Client: The target is a DUF3168 domain-containing protein from Paenibacillus.

Target sequence: MFIDLKTDIRQALLNNAALFSLLEGPHVYPLVSPDASLKTYITFQEITNFDNNFASDKALSSEIHFHFDIWTPYNTGPIATEVDRTMEEQKFFRASAQDGYDSTSQSFRKILRYKTIKLGG

Starting antibody Fv, numbered sequentially along each chain: VH: QVQLVQSGAEVKKPGSSVKVSCKASGGTFSTYHISWVRQAPGQGLEWMGGILIALGKINYAQKFQGRVTITADESTSTAYMELSSLRSEDTAVYYCARNVFLPKPSSPGYAAILDIWGQGTTVTVSS VL: QSALTQPASVSASPGQSITISCTGTSSDVGSLNSLSWYQQHPGKAPKLLIFDVSKRPSGVSHRFSGSKSGNTASLTISGLQAEDEADYYCASGAGGSRFVFGTGTKVTVL

Computed backbone of the complex, before any changes:
Amino acid sequence: MFIDLKTDIRQALLNNAALFSLLEGPHVYPLVSPDASLKTYITFQEITNFDNNFASDKALSSEIHFHFDIWTPYNTGPIATEVDRTMEEQKFFRASAQDGYDSTSQSFRKILRYKTIKLGG
Amino acid sequence: QVQLVQSGAEVKKPGSSVKVSCKASGGTFSTYHISWVRQAPGQGLEWMGGILIALGKINYAQKFQGRVTITADESTSTAYMELSSLRSEDTAVYYCARNVFLPKPSSPGYAAILDIWGQGTTVTVSS
Amino acid sequence: QSALTQPASVSASPGQSITISCTGTSSDVGSLNSLSWYQQHPGKAPKLLIFDVSKRPSGVSHRFSGSKSGNTASLTISGLQAEDEADYYCASGAGGSRFVFGTGTKVTVL
């Protein structure tokens, strides 16, 4: 049975007081920000992915992934640190981190992916 | 047990600058918002600007834009406010205060408060 | 710049109740739903008294209460005591780290 964790993960992020302070409010949104004037915010999406650790040709487990984008014209590092802390508390493991910059919005972008492993499935 | 301790009183001449410090103890300085608020003699409280330390994000009140510079030094847990081109009407007590953003339990909004204040720094501008 | 409007002074005798109003007058002030109140004794820094319109921080007497009706927030001090003689300010967060303070009210205990 697959449980949609989006609401739980969003709420966990909003319950992180340090993160809430860095974002200056509840600026964690699915897929896209609802406010075009907002400069510092997080977007996320749930991705079900079967990228398993393999022994030979066989899959060993299934995975649930979350993809986060941190958008800010400022330093992404402190925000990423608090996302890491929250996701670790939620028993997710960071799978990747990648920096970017979007010249159109003049914003830094930090891309974070987290996974958890679900046996069977 | 967070405390903010400010630098001592200053006497300045018109046209000069003053730099007031605000040293934090307790808690994690990098996650703080520090606001600067002044109060002229017999007058009310006036927000001047603030800084989100970890991001280096600075906002100034429009009235002070161009004369005020707000900075912070994470290695010493100290925020600074420098006001230039001083005039006699800049005579005031200058406070630093920690800005806190609180989620509302049953609402999509949030509350913003100034929960911890420094003791104040008196700046006197006279010839 | 716009400010939250308060009466300049209010006075009453010990044991009486007083109410201080705080009225928003423009879109440049924050929402009254996020309004806070500060107490300032002479020569001292302000102290947070009420936040989010009506909530008391730990350690603040139940004699202090806050409310809102329309565009007016109110601070009520019941059972007035000599130590309540101070200046009182409402304030609102206005997005990001911006703050707007009320004009201030001097409370005198007769």
């Amino acid at each position: 049975m697959f449980i949609d964790l989006k609401t739980d993960i969003r709420q966990a992020l909003l319950n992180n007081a340090a993160l809430f302070s860095l974002l200056e409010g509840p600026h964690v949104y699915p897929l896209v920000s609802p406010d075009a004037s907002l400069k510092t915010y997080i977007t996320f999406q749930e991705i079900t992915n079967f990228d398993n650790n393999f022994a030979s040709d066989k899959a060993l487990s299934s995975e649930i992934h979350f993809h986060f984008d941190i958008w800010t014209p400022y330093n992404t590092g402190p925000i990423a640190t608090e996302v890491d802390r929250t996701m670790e508390e939620q028993k997710f493991f960071r799978a990747s981190a990648q920096d970017g910059y979007d010249s159109t919005s003049q914003s830094f972008r930090k891309i974070l992916r987290y996974k958890t492993i679900k046996l069977g499935g | 047990q967070v405390q903010l301790v400010q630098s001592g009183a200053e006497v300045k001449k018109p046209g000069s600058s003053v730099k007031v410090s605000c040293k934090a103890s307790g808690g994690t300085f990098s996650t703080y918002h520090i606001s600067w608020v002044r109060q002229a003699p017999g007058q009310g409280l006036e927000w001047m600007g603030g800084i989100l330390i970890a991001l280096g994000k600075i906002n100034y009140a429009q009235k002070f834009q161009g004369r005020v510079t707000i900075t912070a030094d994470e290695s010493t847990s100290t925020a600074y406010m420098e006001l230039s081109s001083l005039r006699s009407e800049d005579t005031a007590v200058y406070y630093c205060a920690r800005n806190v953003f609180l989620p509302k339990p049953s609402s999509p909004g949030y509350a913003a408060i100034l929960d911890i204040w420094g003791q104040g720094t008196t700046v006197t501008v006279s010839s | 710049q716009s400010a939250l409007t308060q009466p300049a002074s209010v006075s009453a005798s010990p044991g009486q109740s007083i109410t201080i109003s705080c009225t928003g007058t423009s879109s440049d002030v924050g929402s009254l739903n996020s309004l806070s109140w500060y107490q300032q004794h002479p020569g001292k820094a302000p102290k947070l008294l009420i936040f989010d319109v009506s909530k008391r921080p730990s350690g603040v007497s139940h004699r202090f209460s806050g409310s809102k009706s329309g565009n007016t927030a109110s601070l009520t001090i019941s059972g007035l005591q000599a130590e309540d003689e101070a200046d009182y300010y409402c304030a609102s967060g206005a997005g990001g780290s911006r703050f707007v303070f009320g004009t201030g009210t001097k409370v005198t205990v007769l």

Consultant: The structures and effects I describe are unverified predictions, computed rather than measured.

Client: Could heavy-chain L52G with A54H weaken the interaction with the target?

Consultant: Yes, it likely weakens it greatly. In CDR-H2 of the template, our best design so far, L52 rests against target L22 and E24, and A54 against target P78. The mutant cannot be placed reliably. Glycine may leave a gap, or histidine may crowd P78; the pair doesn't tell us which.

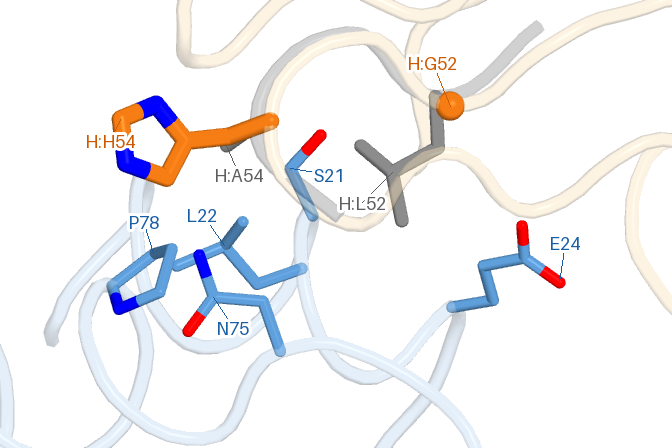
Heavy-chain L52G and A54H near target L22, E24 and P78, with old side chains gray, new ones orange and target residues blue. Each close-up shows one of several predicted models, with close polar atoms joined by dashes; only those that persist from model to model count as bonds in the text.

Client: If the binder carried heavy-chain Y110H and light-chain S97R, would its binding get stronger?

Consultant: No, it is predicted to weaken instead. Y110 in CDR-H3 covers target F20, G25 and P26, whereas histidine loses F20 and only skims target E24, G25 and P26. In CDR-L3, arginine gives up serine's faint touch on E24 without forming a salt bridge. The smaller, more polar ring probably covers less, though either mutation could be responsible.

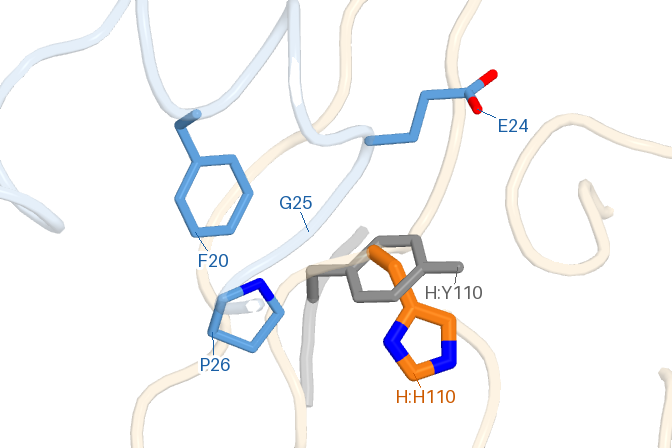
Heavy-chain Y110H beside target F20, E24, G25 and P26.

Client: What's the binding outcome of heavy-chain L102F?

Consultant: A predicted reduction. Leucine and phenylalanine both just graze target F20 from this CDR-H3 position, so the ring adds no useful contact. The contacts don't explain the loss.

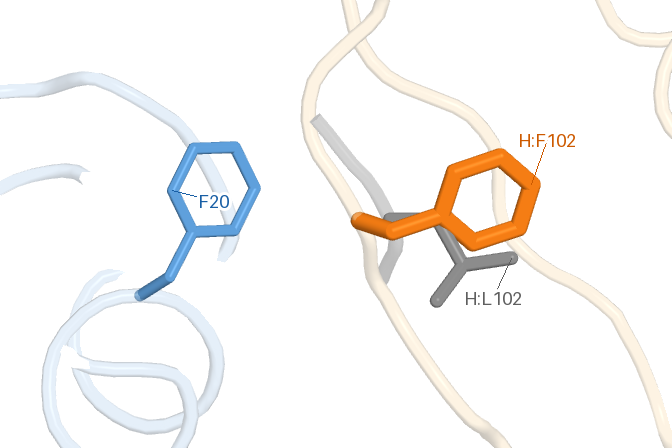
Heavy-chain L102F near target F20.

Client: What's the binding verdict on heavy-chain F101D?

Consultant: Unfavorable: much weaker predicted binding. F101 in CDR-H3 lies against target F20 and E24, and the mutant has no dependable bound arrangement. Aspartate removes a broad nonpolar surface and brings negative charge toward E24, both plausible penalties.

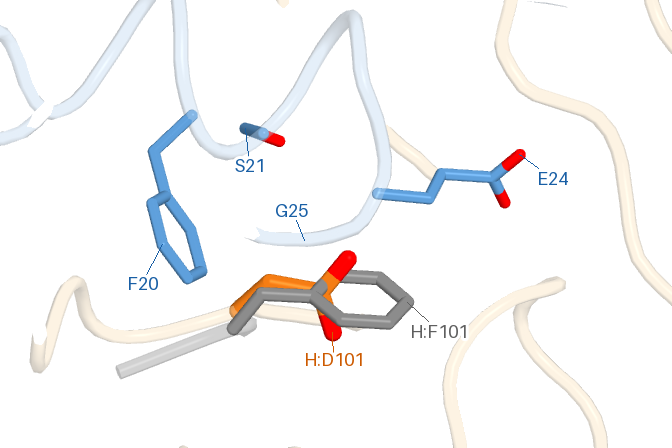
Heavy-chain F101D with target F20, S21, E24 and G25.

Client: In what direction, if any, would heavy-chain L52I move binding?

Consultant: Downward, in the model. Isoleucine keeps leucine's contact with target E24 but loses target L22. Heavy-chain T31 also loses its backbone hydrogen bond to target S21, and heavy-chain K57 no longer nestles against E24. Branching nearer the backbone may fit this spot less well.

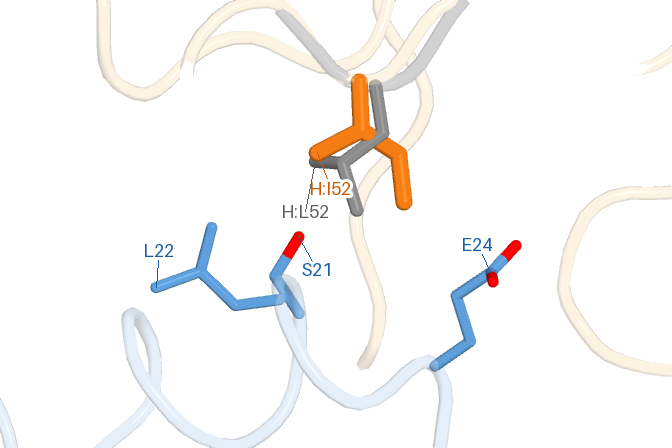
Heavy-chain L52I beside target S21, L22 and E24.

Client: Quick sanity check on heavy-chain Y32P with L52N: gain, loss, or wash?

Consultant: A predicted gain, making this mutant the template. Where leucine simply leaned on target L22 and E24, asparagine hydrogen-bonds to the L22 backbone and to E24. This comes despite losing the heavy-chain T31 bond to target S21 and the heavy-chain L55 contact with target P78. Position 32 in CDR-H1 has no lasting contact either way. The amide's new bonds are an appealing explanation, but proline could contribute by shaping its loop.

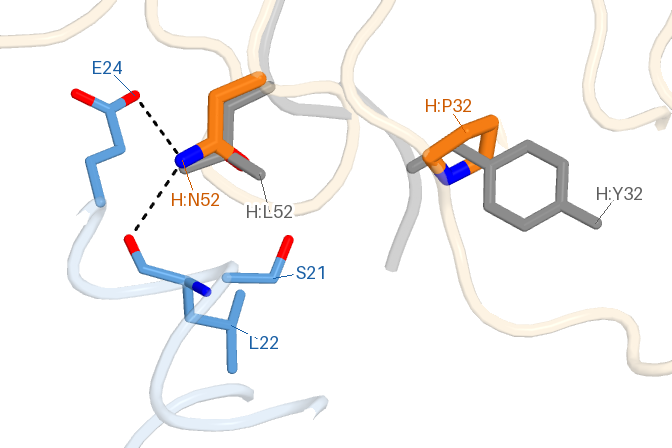
Heavy-chain Y32P and L52N with target S21, L22 and E24.

Client: Could heavy-chain L55F with P103L weaken the interaction?

Consultant: Yes, a sharp weakening is likely. L55 in CDR-H2 fits against target L22 and I79, while P103 in CDR-H3 meets target F20. The mutant yields no trustworthy complex. The ring may be too bulky, or losing proline may loosen CDR-H3.

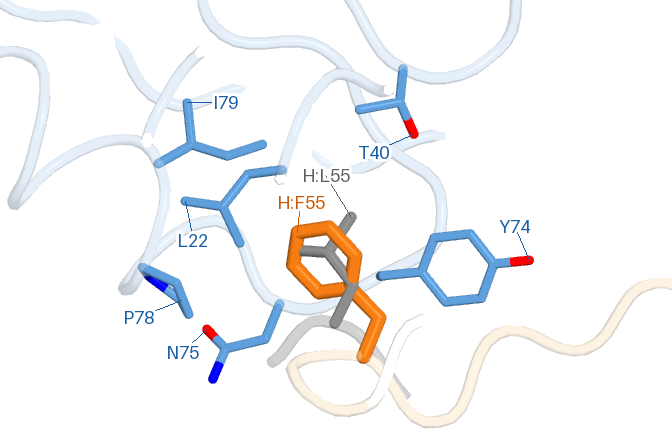
Heavy-chain L55F among target L22, Y74, P78 and I79.

Client: If the binder carried heavy-chain Y110F, would its binding get stronger?

Consultant: No, predicted binding stays about the same, and the template keeps tyrosine. Phenylalanine covers the same target residues, F20, G25 and P26. That suggests the six-membered ring does the work and the hydroxyl is dispensable.

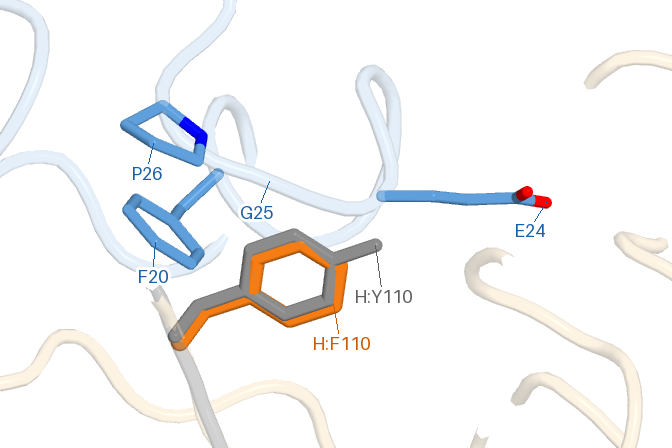
Heavy-chain Y110F against target F20, G25 and P26.

Client: What's the binding outcome of heavy-chain L55Y?

Consultant: A large predicted reduction. Leucine's fit against target L22 and I79 gives way to an uncertain placement of the whole binder. This mutation stands alone, so it strengthens the suspicion that an aromatic ring is too large here.

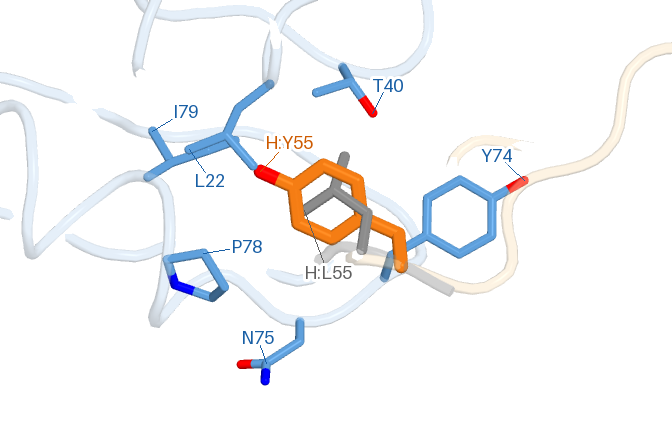
Heavy-chain L55Y near target L22, Y74 and I79.

Client: What's the binding verdict on heavy-chain L55W with light-chain S97T?

Consultant: Unfavorable: far weaker binding is expected. The template has L55 against target L22 and I79, and S97 brushing target E24; the mutant settles nowhere convincing. Threonine's share is unknown, but tryptophan fits the pattern of bulky rings faring badly at 55.

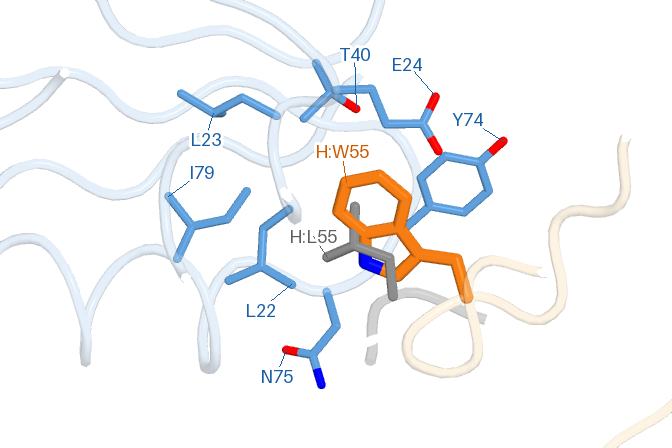
Heavy-chain L55W near target L22, Y74 and I79.

Client: In what direction, if any, would heavy-chain K57L move binding?

Consultant: Steeply downward, by prediction. K57 in CDR-H2 runs along target E24 and Y74 and forms a salt bridge with E24. With leucine, the model finds no reliable fit. Lysine offers both a long hydrocarbon stem and a positive tip, and leucine probably lacks the needed reach and charge.

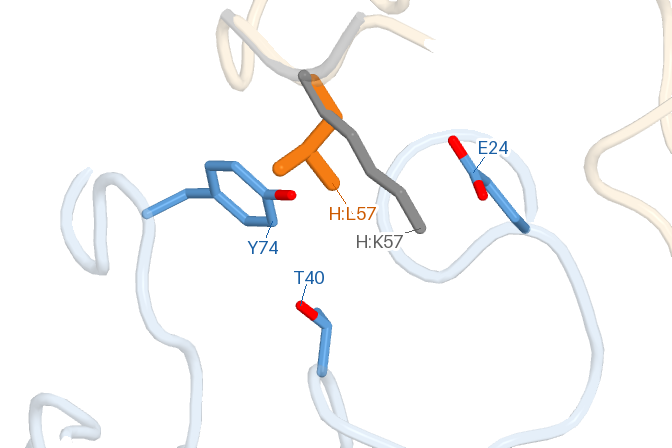
Heavy-chain K57L, laid onto the template's pose, with target E24, T40 and Y74.

Client: Quick sanity check on heavy-chain L102F with S106D: gain, loss, or wash?

Consultant: A predicted loss. Position 102 again only grazes target F20, and position 106, also in CDR-H3, holds no contact as serine or aspartate. This echoes L102F alone on the earlier template, though the contacts offer no reason.

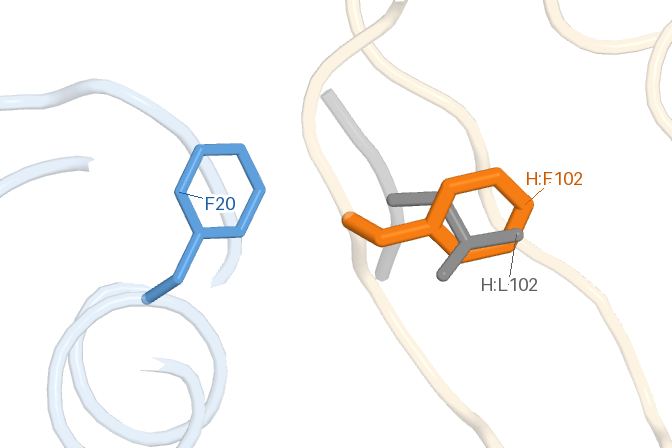
Heavy-chain L102F beside target F20.

Client: Could heavy-chain T31Y weaken the interaction?

Consultant: Unlikely; it is expected to strengthen it, and this mutant becomes the template. T31 in CDR-H1 had been left without a stable contact. Tyrosine reaches target A18, L22, P78 and E82, hydrogen-bonds to E82, and restores the backbone hydrogen bond to target S21. It seems to suit this helical surface by offering a ring to the nonpolar residues and a hydroxyl to the acid.

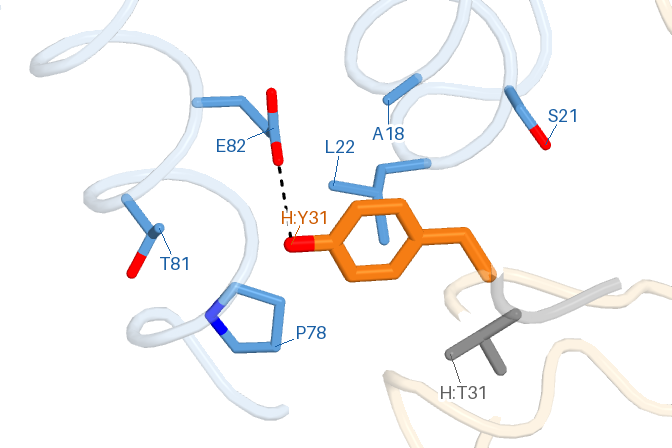
Heavy-chain T31Y among target A18, S21, L22, P78 and E82.

Client: If the binder carried heavy-chain S30R, would its binding get stronger?

Consultant: No, it would likely weaken instead. S30 in CDR-H1 makes no persistent contact. Arginine forms a salt bridge with target E82 but comes close to the positive target R85. Meanwhile heavy-chain Y31 picks up target A17 and loses A18, L22 and P78. Repulsion and the disturbed tyrosine probably outweigh the new bridge.

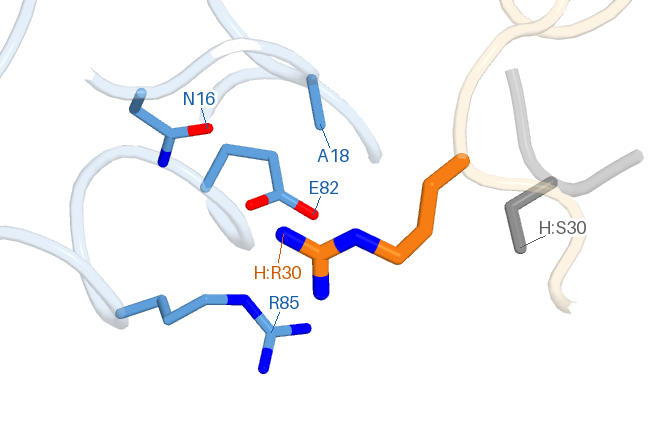
Heavy-chain S30R near target A18, E82 and R85.

Client: What's the binding outcome of light-chain S97P?

Consultant: A reduction, as modelled. Proline sits more firmly against target E24 than serine does, but heavy-chain Y31 again loses target A18, L22 and P78. The local gain may shift the binder at the expense of a more valuable patch.

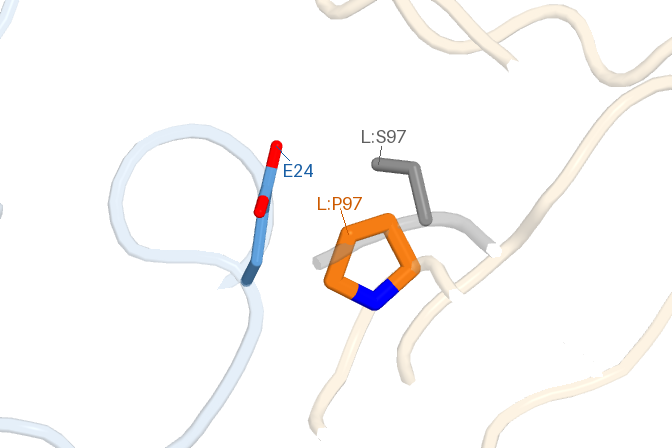
Light-chain S97P beside target E24.

Client: What's the binding verdict on heavy-chain H33T with V100I?

Consultant: Unfavorable: weaker predicted binding. H33 in CDR-H1 hydrogen-bonds to both the backbone and side chain of target S21 and rests on target E24. The shorter threonine keeps only a glancing contact with E24. Position 100 in CDR-H3 doesn't engage the target with either residue. The missing bonds are the likelier cause, but an indirect effect of isoleucine remains possible.

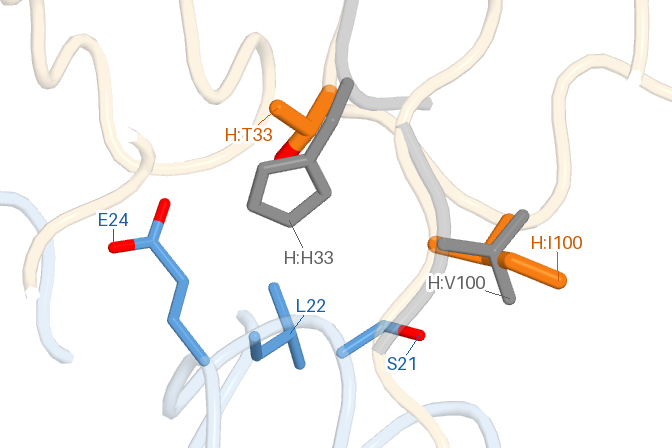
Heavy-chain H33T and V100I with target S21, L22 and E24.

Client: Which design comes out best overall?

Consultant: The one carrying heavy-chain T31Y, Y32P and L52N. It is predicted to bind better than the starting design, with moderate confidence in its interface.

Final sequence: VH: QVQLVQSGAEVKKPGSSVKVSCKASGGTFSYPHISWVRQAPGQGLEWMGGINIALGKINYAQKFQGRVTITADESTSTAYMELSSLRSEDTAVYYCARNVFLPKPSSPGYAAILDIWGQGTTVTVSS VL: QSALTQPASVSASPGQSITISCTGTSSDVGSLNSLSWYQQHPGKAPKLLIFDVSKRPSGVSHRFSGSKSGNTASLTISGLQAEDEADYYCASGAGGSRFVFGTGTKVTVL

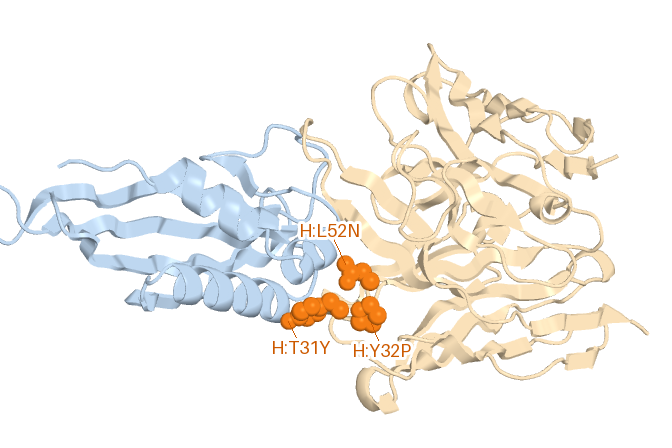
The final complex, with the target pale blue, the binder pale orange and side chains that differ from the start as orange spheres.

Client: So what does this target want from a binder?

Consultant: The predictions favor a heavy-chain interface with polar partners around target S21 to E24 and nonpolar contacts on either side. In the polar center, they favor histidine at heavy-chain 33 for S21, lysine at 57 for E24, and asparagine at 52, supported only together with proline at 32, for E24 and the L22 backbone.

On one side, they favor tyrosine at heavy-chain 31 spanning target A18, L22, P78 and E82, with leucine at 55 against L22 and I79. On the other, they favor phenylalanine at heavy-chain 101 against target F20, and tyrosine or phenylalanine at 110 over F20, G25 and P26. Heavy-chain A54 and P103 also touch the target, but neither is varied alone.

They argue against aromatic rings at heavy-chain 55, phenylalanine at 102, isoleucine at 52, aspartate at 101 and leucine at 57. They also disfavor heavy-chain S30R and light-chain S97P, each of which adds a contact while Y31 loses much of its hold.